The target was a protein from Gemmataceae containing a small heat shock protein (SHSP) domain.

Target sequence: MTRNRRNPLGVFLHEVTAAGDEFAALCTRLAGQDAPAATFPINVWQDENAVFVEGDLPGVDRATLDVTVTGGDTLTIRAERPAATIAEGTAWLRRERAIGKFSRVLNLSTLVDAEKVEASYVNGVLKVTLPKVAAVKPRTVPIKAE

The site combined the stretch from Asp61 to Thr68, the neighboring strand bearing Arg78 and Glu80, and the segment from Glu115 to Tyr121. The binder was an antibody Fv. Its heavy and light chain residues are prefixed H: and L: and numbered sequentially along each chain; target residues have no prefix. All structures and binding outcomes were computed rather than measured.

Starting design: VH: QVQLQESGPGLVAPSQSLSITCTVSGFSLVFGHINWVRQPPGKGLEWLGMIDFQGDTGYNSALKSRLSISKDNSKSQVFLKMNSLHTDDTARYYCARRLLRDLEYWGQGTTLTVSS VL: DIVLTQSPASLSASVGETVTITCRASGNLNKYVAWYQQKQGKSPQLLVYSASSLGDGVPSRFSGSGSGTQYSLKINSLQPEDFGSYYCQHGSSYALTFGGGTKLEIK

A model of the two together, with the target as the first chain:
């Protein structure tokens, strides 16, 4: 199965686009195939020193939770929630929790230092702190000094 | 550019302990998962364990009693420790960054020889 | 405990041929399968993830397929740089498991 195109993969590296093929991809979707990555709720705020992101991702497999900064201004969050299994002889009556891949891509309005990002995932909540690069803020260095 | 580089003692006597350091650059350990994999000479790959971005660990069940993985985010370093070495532990040891369920970036590996 | 069995263990082929390597599992892998190439003296490189998705920069002559307990890596029109060892891998939560490997040699 190809990654067609182009789910709201957001970013991955080749978010392009379009979404692969073609009439075949359409047939695959009709047959109940790979769904595009789901989104999840986030809040984003900032102060003069950092950008802060907080997102709800309950029940994801933490070993699959990935946070990446690209180009200093693009934050990608990916994770996977495994499908629930139910016992033999039982039946689904309602199945509204999304499963599989989750993705969000955020274009930040300022440059951040990817090497100093902090992240935690506690109680199903992802928190990311992205320090801004010094070049974004005026220096107040006492230059003259010497 | 993501890079990982392993460094270790090279030669260690049996029954001693191993400590290998993985130094990373191009990403922050606060959002990277680091896995350790070894490969005995002429043989296949064996997963040893993982430390996730928050510092929680998981280990190969057959080796769990001898392994410890830790990290220092401020130094961009991940540490593999293995106790009670045997000659069968002779191998090339790799650290790798994991994305989802796959190892996308690998270090060059460092060779450990366990010999008297 | 999932066990992965690769076949064949070794394979000789000529440039231009098409080859298929298989990976069988002791239980359902749910397409959580990756394939790696390792050239002599080098670190492994990711070729395929999620059973059929190509890694970045991987030539389109590589393709992965499979579901359930059986997966395959196919290499069309072998090139000289394709010779080396190939490993399948399954990833559950934290744990990863590798197949025993397939050595692909040039004729």
């Amino acid at each position: 199965m190809t990654r067609n195109r182009r789910n709201p993969l957001g970013v991955f590296l080749h978010e392009v686009t379009a979404a692969g093929d073609e009439f075949a991809a359409l047939c695959t979707r009709l047959a109940g195939q790979d769904a595009p990555a789901a989104t999840f709720p986030i809040n984003v705020w900032q102060d003069e020193n950092a950008v802060f992101v907080e997102g709800d991702l309950p029940g994801v497999d933490r070993a699959t939770l990935d946070v990446t900064v690209t180009g200093g201004d693009t934050l990608t969050i990916r994770a996977e929630r495994p499908a629930a299994t139910i016992a033999e002889g039982t039946a689904w009556l309602r199945r509204e929790r999304a499963i599989g891949k989750f993705s969000r891509v955020l274009n930040l309005s300022t440059l951040v230092d990817a090497e100093k990002v902090e992240a935690s995932y506690v109680n199903g909540v992802l928190k990311v702190t992205l320090p801004k690069v010094a070049a974004v803020k005026p220096r107040t260095v006492p230059i003259k000094a010497e | 550019q993501v890079q990982l580089q392993e460094s270790g003692p090279g030669l260690v006597a049996p029954s001693q302990s191993l400590s290998i350091t993985c130094t990373v650059s191009g990403f922050s350990l606060v959002f990277g998962h680091i896995n350790w994999v070894r490969q005995p000479p002429g043989k296949g790959l064996e997963w040893l364990g993982m430390i996730d971005f928050q510092g929680d660990t998981g280990y190969n069940s057959a080796l769990k009693s001898r392994l410890s993985i830790s990290k220092d985010n401020s130094k961009s370093q991940v540490f593999l420790k293995m106790n009670s070495l045997h000659t069968d532990d002779t191998a090339r040891y790799y650290c790798a960054r994991r994305l989802l369920r796959d190892l996308e970036y690998w270090g060059q590996g460092t060779t450990l020889t366990v010999s008297s | 405990d999932i066990v992965l069995t690769q076949s064949p263990a070794s394979l000789s082929a000529s440039v231009g041929e098409t080859v298929t390597i298989t990976c069988r599992a002791s239980g359902n892998l749910n397409k959580y399968v990756a394939w790696y190439q390792q050239k002599q003296g080098k670190s492994p490189q990711l070729l395929v993830y999620s059973a059929s998705s190509l890694g970045d920069g991987v030539p389109s002559r590589f393709s992965g397929s499979g579901s359930g307990t059986q997966y395959s890596l196919k290499i069309n029109s072998l090139q000289p740089e394709d010779f080396g060892s190939y490993y399948c891998q399954h990833g559950s939560s934290y744990a990863l498991t590798f197949g025993g490997g397939t050595k692909l040699e040039i004729k």

## Candidate 1: H:His33 and L:Ser53

H:His33 to Phe was paired with L:Ser53 to Asp. The histidine had rested against Ala63 and hydrogen-bonded to the Leu65 backbone, while the serine had no stable contact. Predicted binding was reduced relative to the start, and the complex could not be placed reliably. Phenylalanine cannot form that hydrogen bond, a plausible cause, although this pair alone could not establish it.

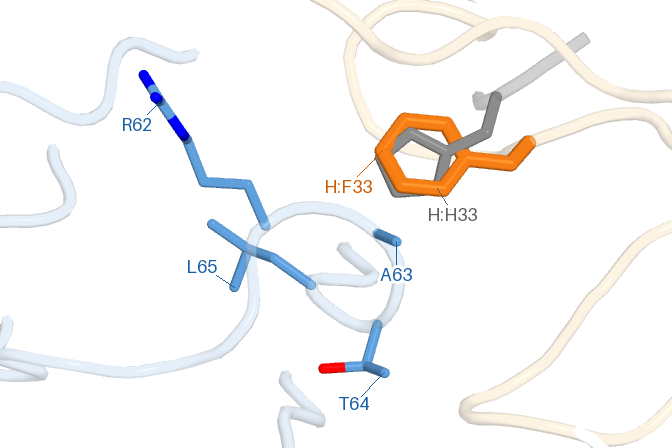
H:His33 to Phe near target Arg62, Ala63, Thr64 and Leu65, with the old side chain gray, the new one orange and the target blue. The close-ups each come from a single predicted structure, whose polar contacts are dashed; the text goes by what most predictions agree on, which may be fewer bonds.

## Candidate 2: L:Asp56

L:Asp56 to Glu lengthened an acidic side chain that made no consistent contact. Predicted binding was essentially unchanged. The pose shifted, but the glutamate also found no partner, and the start remained the running best.

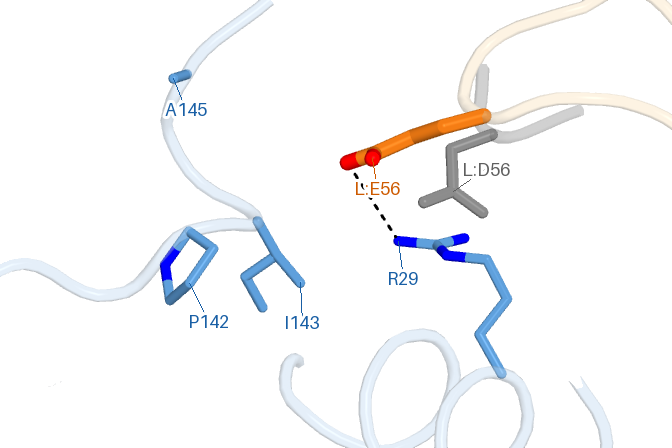
L:Asp56 to Glu near target Arg29, Pro142, Ile143 and Ala145, with the old binder laid onto the new pose.

## Candidate 3: L:Ser53

L:Ser53 to Tyr put an aromatic ring in place of the unengaged serine. The candidate was about as likely to bind as the start, by the model, and was not kept. The tyrosine lay against Gly32, Gln33 and Asp34 and hydrogen-bonded to the latter two, so these peripheral contacts apparently added little.

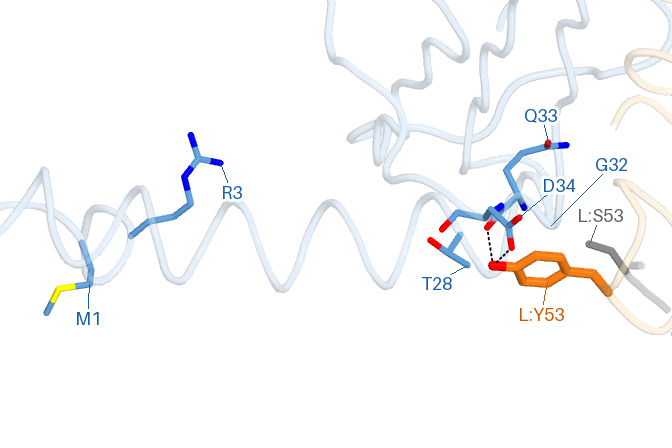
L:Ser53 to Tyr with target Gly32, Gln33 and Asp34.

## Candidate 4: L:Ser53

L:Ser53 to Asp was next made alone, at the same uncontacted position. It was computed to be neutral and was set aside. The aspartate only grazed Lys101, and L:Tyr32 lost its hydrogen bond to Glu80. This neutrality pointed to H:His33 to Phe as the likely liability in the first candidate.

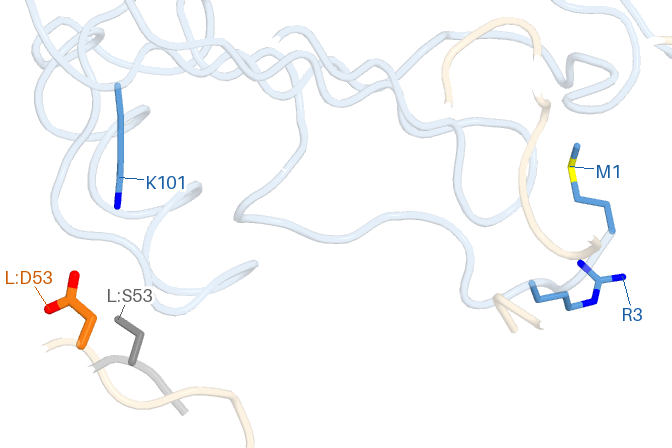
L:Ser53 to Asp near target Met1, Arg3 and Lys101.

## Candidate 5: H:Asp52 and L:Ser50

H:Asp52 to Thr accompanied L:Ser50 to Gln. The aspartate had formed a salt bridge with Arg62, whereas the serine had only brushed Lys101. The pair was predicted to diminish binding greatly, and no dependable pose emerged. Losing a charged partner for Arg62 was the likelier explanation, but neither replacement was tested separately.

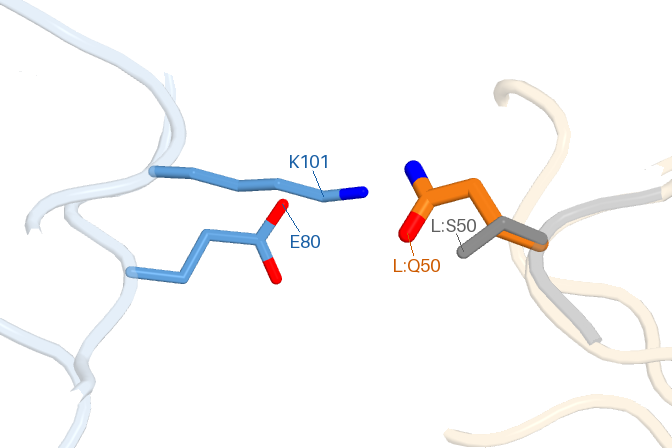
L:Ser50 to Gln near target Glu80 and Lys101, with the variant laid onto the earlier design's pose.

## Candidate 6: L:Ser93

L:Ser93 to Met replaced a residue that hydrogen-bonded to Asp61. This was computed to be strongly unfavorable, leaving the binding geometry uncertain. A longer, nonpolar side chain probably deprived the carboxylate of its donor and may have crowded it.

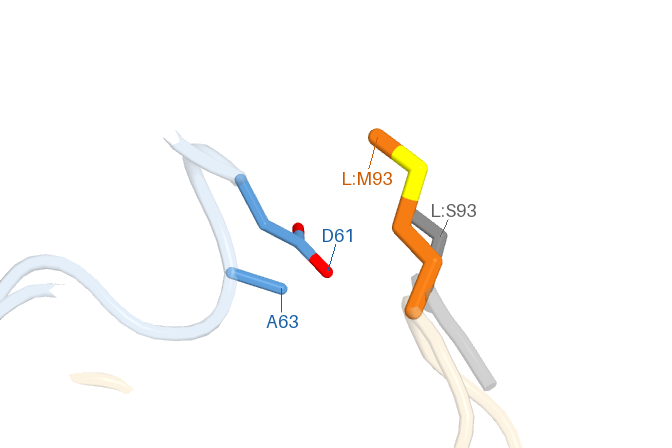
L:Ser93 to Met beside target Asp61 and Ala63.

## Candidate 7: L:Ser53

L:Ser53 to Thr added a methyl group to a side chain with no regular partner. Predicted binding stayed level, and the start was retained. Threonine made no lasting contact either, and the L:Tyr32 hydrogen bond to Glu80 again disappeared without evident cost.

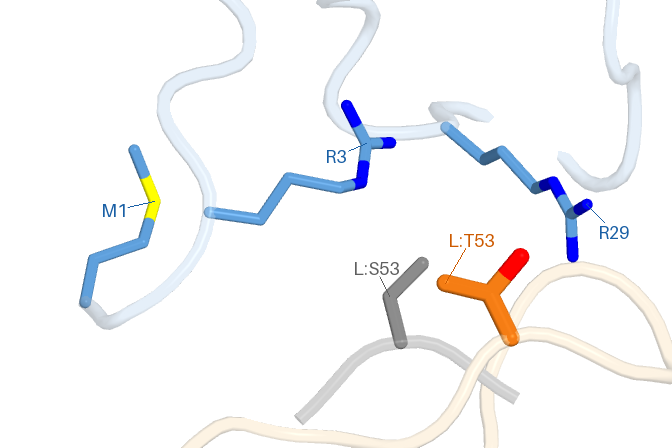
L:Ser53 to Thr near target Met1, Arg3 and Arg29.

## Candidate 8: H:Phe31 and L:Tyr32

H:Phe31 to Ile was combined with L:Tyr32 to Arg. The phenylalanine had packed against Val67, Thr68 and Val117, and the tyrosine had contacted and hydrogen-bonded to Glu80. Predicted binding was improved, making this the running best. Isoleucine settled among Val67, Val117 and Ala119, arginine formed a salt bridge with Glu80, and H:Val30 lost touch with Val117. A closer aliphatic fit, charge pairing or both could have produced the gain.

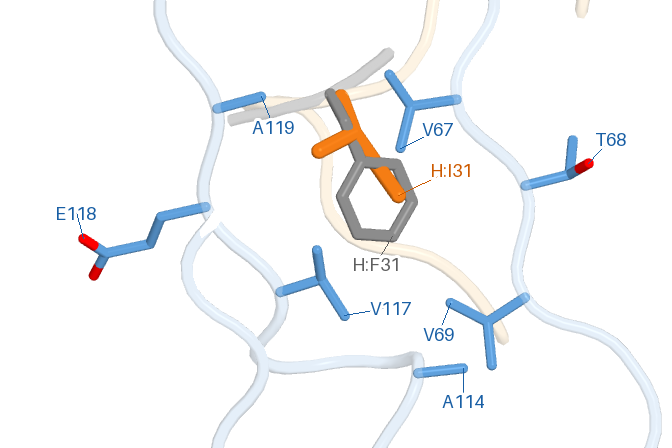
H:Phe31 to Ile among target Val67, Thr68, Val117 and Ala119.

## Candidate 9: H:Phe53

H:Phe53 to Arg altered a ring that lay against Arg62, Leu65, Ala119 and Ser120. By the model, the candidate was far less likely to bind than the running best, and its placement was unreliable. Arginine presumably sacrificed hydrophobic packing while bringing positive charge close to Arg62.

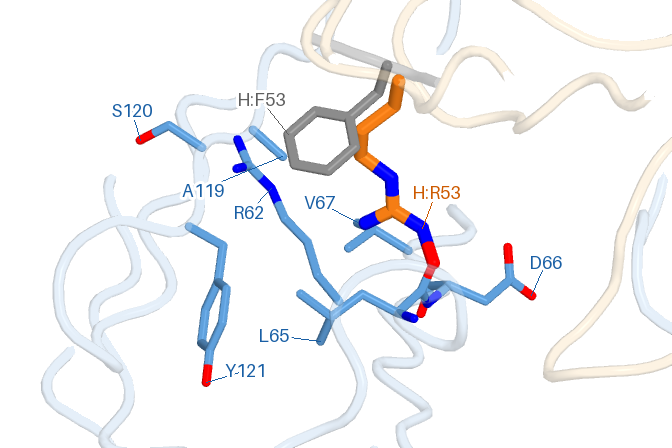
H:Phe53 to Arg with target Arg62, Leu65, Ala119 and Ser120.

## Candidate 10: H:Leu100

H:Leu100 to Met exchanged a branched side chain touching Thr64 and Arg78 for an unbranched one. The replacement was predicted to boost binding and was carried forward. Methionine kept both contacts, reached Asp66 and hydrogen-bonded to it through its own backbone. Its flexibility may have let the loop sit closer to the target.

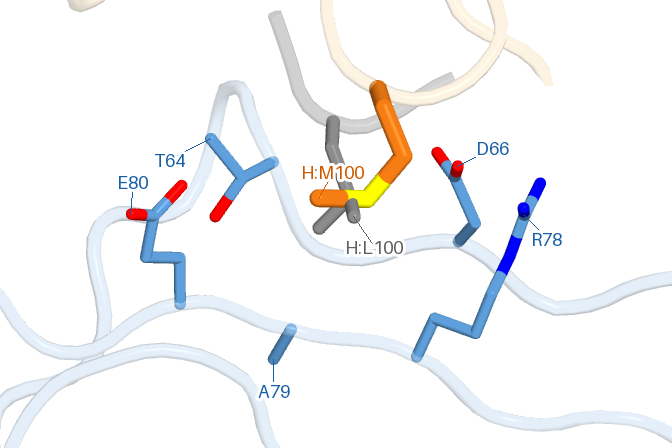
H:Leu100 to Met with target Thr64, Asp66 and Arg78.

## Candidate 11: H:Ile31

H:Ile31 to Met revisited a position now contacting Val67, Val117, Glu118 and Ala119. It was computed to be unfavorable, so isoleucine stayed. Methionine reached Val69 but left Glu118 and Ala119, and H:Met100 no longer packed against Asp66. Gains elsewhere, including a salt bridge from H:Arg101 to Asp61, did not compensate. The compact, branched shape probably fitted this patch better.

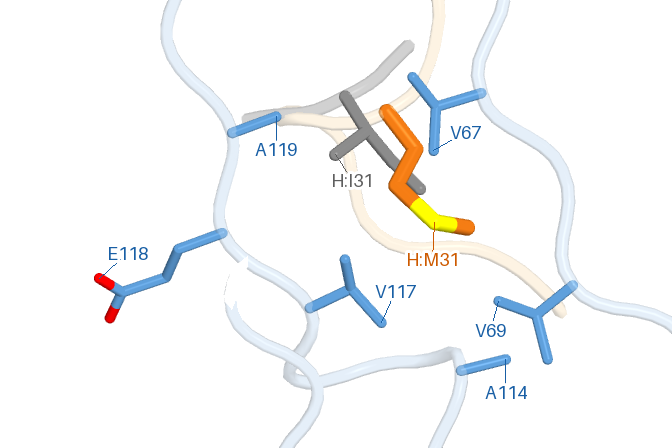
H:Ile31 to Met among target Val67, Val69, Val117, Glu118 and Ala119.

## Candidate 12: H:Leu99 and H:Met100

H:Leu99 to Trp was made with H:Met100 to His. The leucine had touched Asp66, and the methionine Thr64, Asp66 and Arg78. Predicted binding was reduced, and both were discarded. Tryptophan spread across Asp66, Thr68 and Arg78, while histidine hydrogen-bonded to Asp66 and the Thr64 backbone, touching Ala79 but no longer Arg78. These contacts did not explain the decline, nor could it be assigned to either replacement.

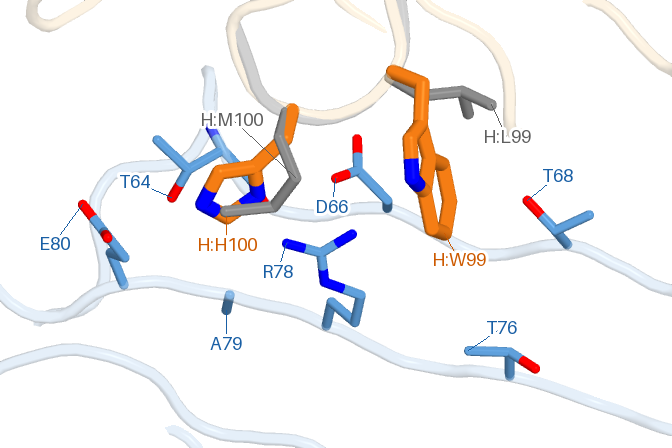
H:Leu99 to Trp and H:Met100 to His with target Thr64, Asp66, Thr68, Arg78 and Ala79.

## Candidate 13: H:Leu99

H:Leu99 to Lys introduced a positive charge where leucine had rested on Asp66. The model rated this candidate less likely to bind than the running best. Lysine still touched Asp66 but approached Arg78, and H:Met100 lost its packing and hydrogen bond with Asp66. Repulsion and a disturbed loop probably outweighed the salt bridge that H:Arg97 gained with Asp66.

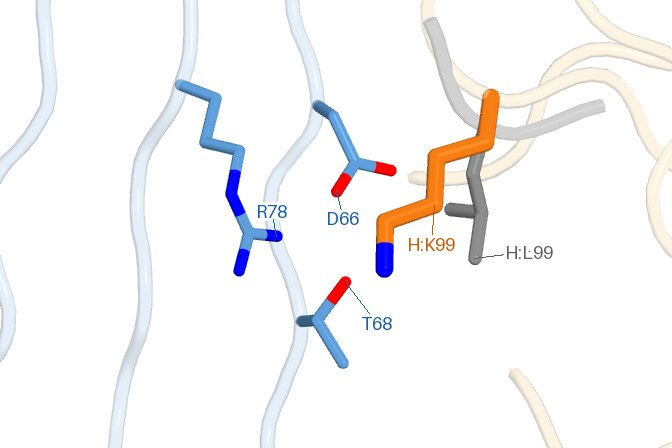
H:Leu99 to Lys with target Asp66, Thr68 and Arg78.

## Candidate 14: H:Val30

H:Val30 to Ser changed a residue lying against Glu118. This was computed to be favorable and was kept. Serine preserved the contact, and H:His33 regained its packing against Ala63. A small polar group may suit the acidic neighbor better, though the contacts offered no clear explanation.

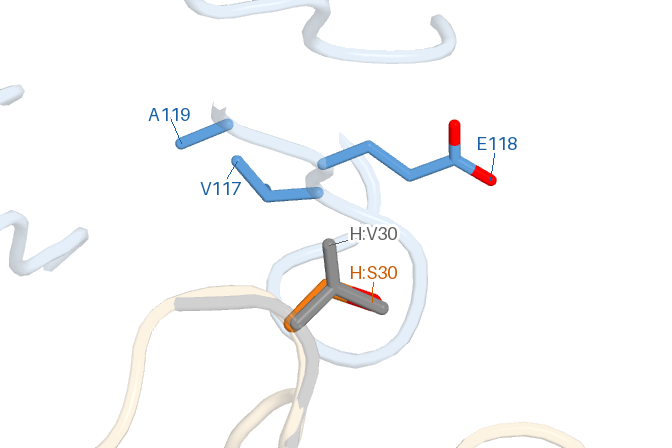
H:Val30 to Ser near target Val117, Glu118 and Ala119.

## The resulting design and the target's preferences

The best design overall carried H:Val30 to Ser, H:Phe31 to Ile, H:Leu100 to Met and L:Tyr32 to Arg. Its predicted binding was greatly improved over the start, with a confidently modelled interface.

Final design: VH: QVQLQESGPGLVAPSQSLSITCTVSGFSLSIGHINWVRQPPGKGLEWLGMIDFQGDTGYNSALKSRLSISKDNSKSQVFLKMNSLHTDDTARYYCARRLMRDLEYWGQGTTLTVSS VL: DIVLTQSPASLSASVGETVTITCRASGNLNKRVAWYQQKQGKSPQLLVYSASSLGDGVPSRFSGSGSGTQYSLKINSLQPEDFGSYYCQHGSSYALTFGGGTKLEIK

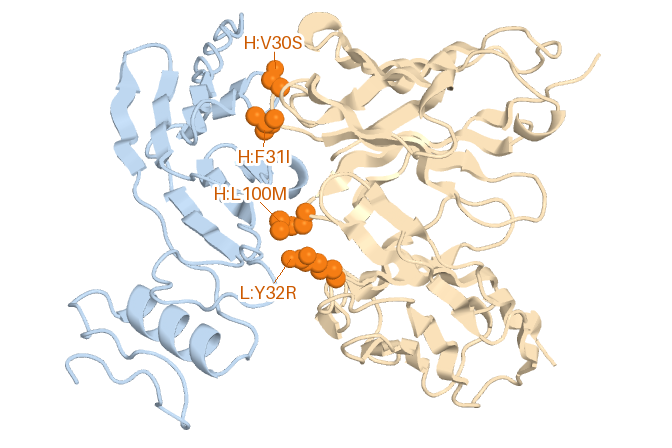
The final complex, with the target pale blue, the binder pale orange and side chains differing from the start as orange spheres.

The predictions favored hydrophobic side chains matched to the local shape: a ring at H:53 against Leu65 and Ala119, isoleucine at H:31 against Val67 and Val117, and leucine and methionine at H:99 and H:100 over Asp66. Around them, the favored design paired H:Asp52 and H:Asp56 with Arg62, and H:Arg101 and L:Arg32 with Glu80. It also kept hydrogen bonds from H:His33 to the Leu65 backbone and from L:Ser93 to Asp61, with a small polar residue at H:30 beside Glu118.

The predictions argued against positive charge near Arg62 or Arg78, and against exchanging those hydrogen-bonding side chains for nonpolar ones. Replacements at L:53 and L:56 offered no computed advantage, even when they added contacts.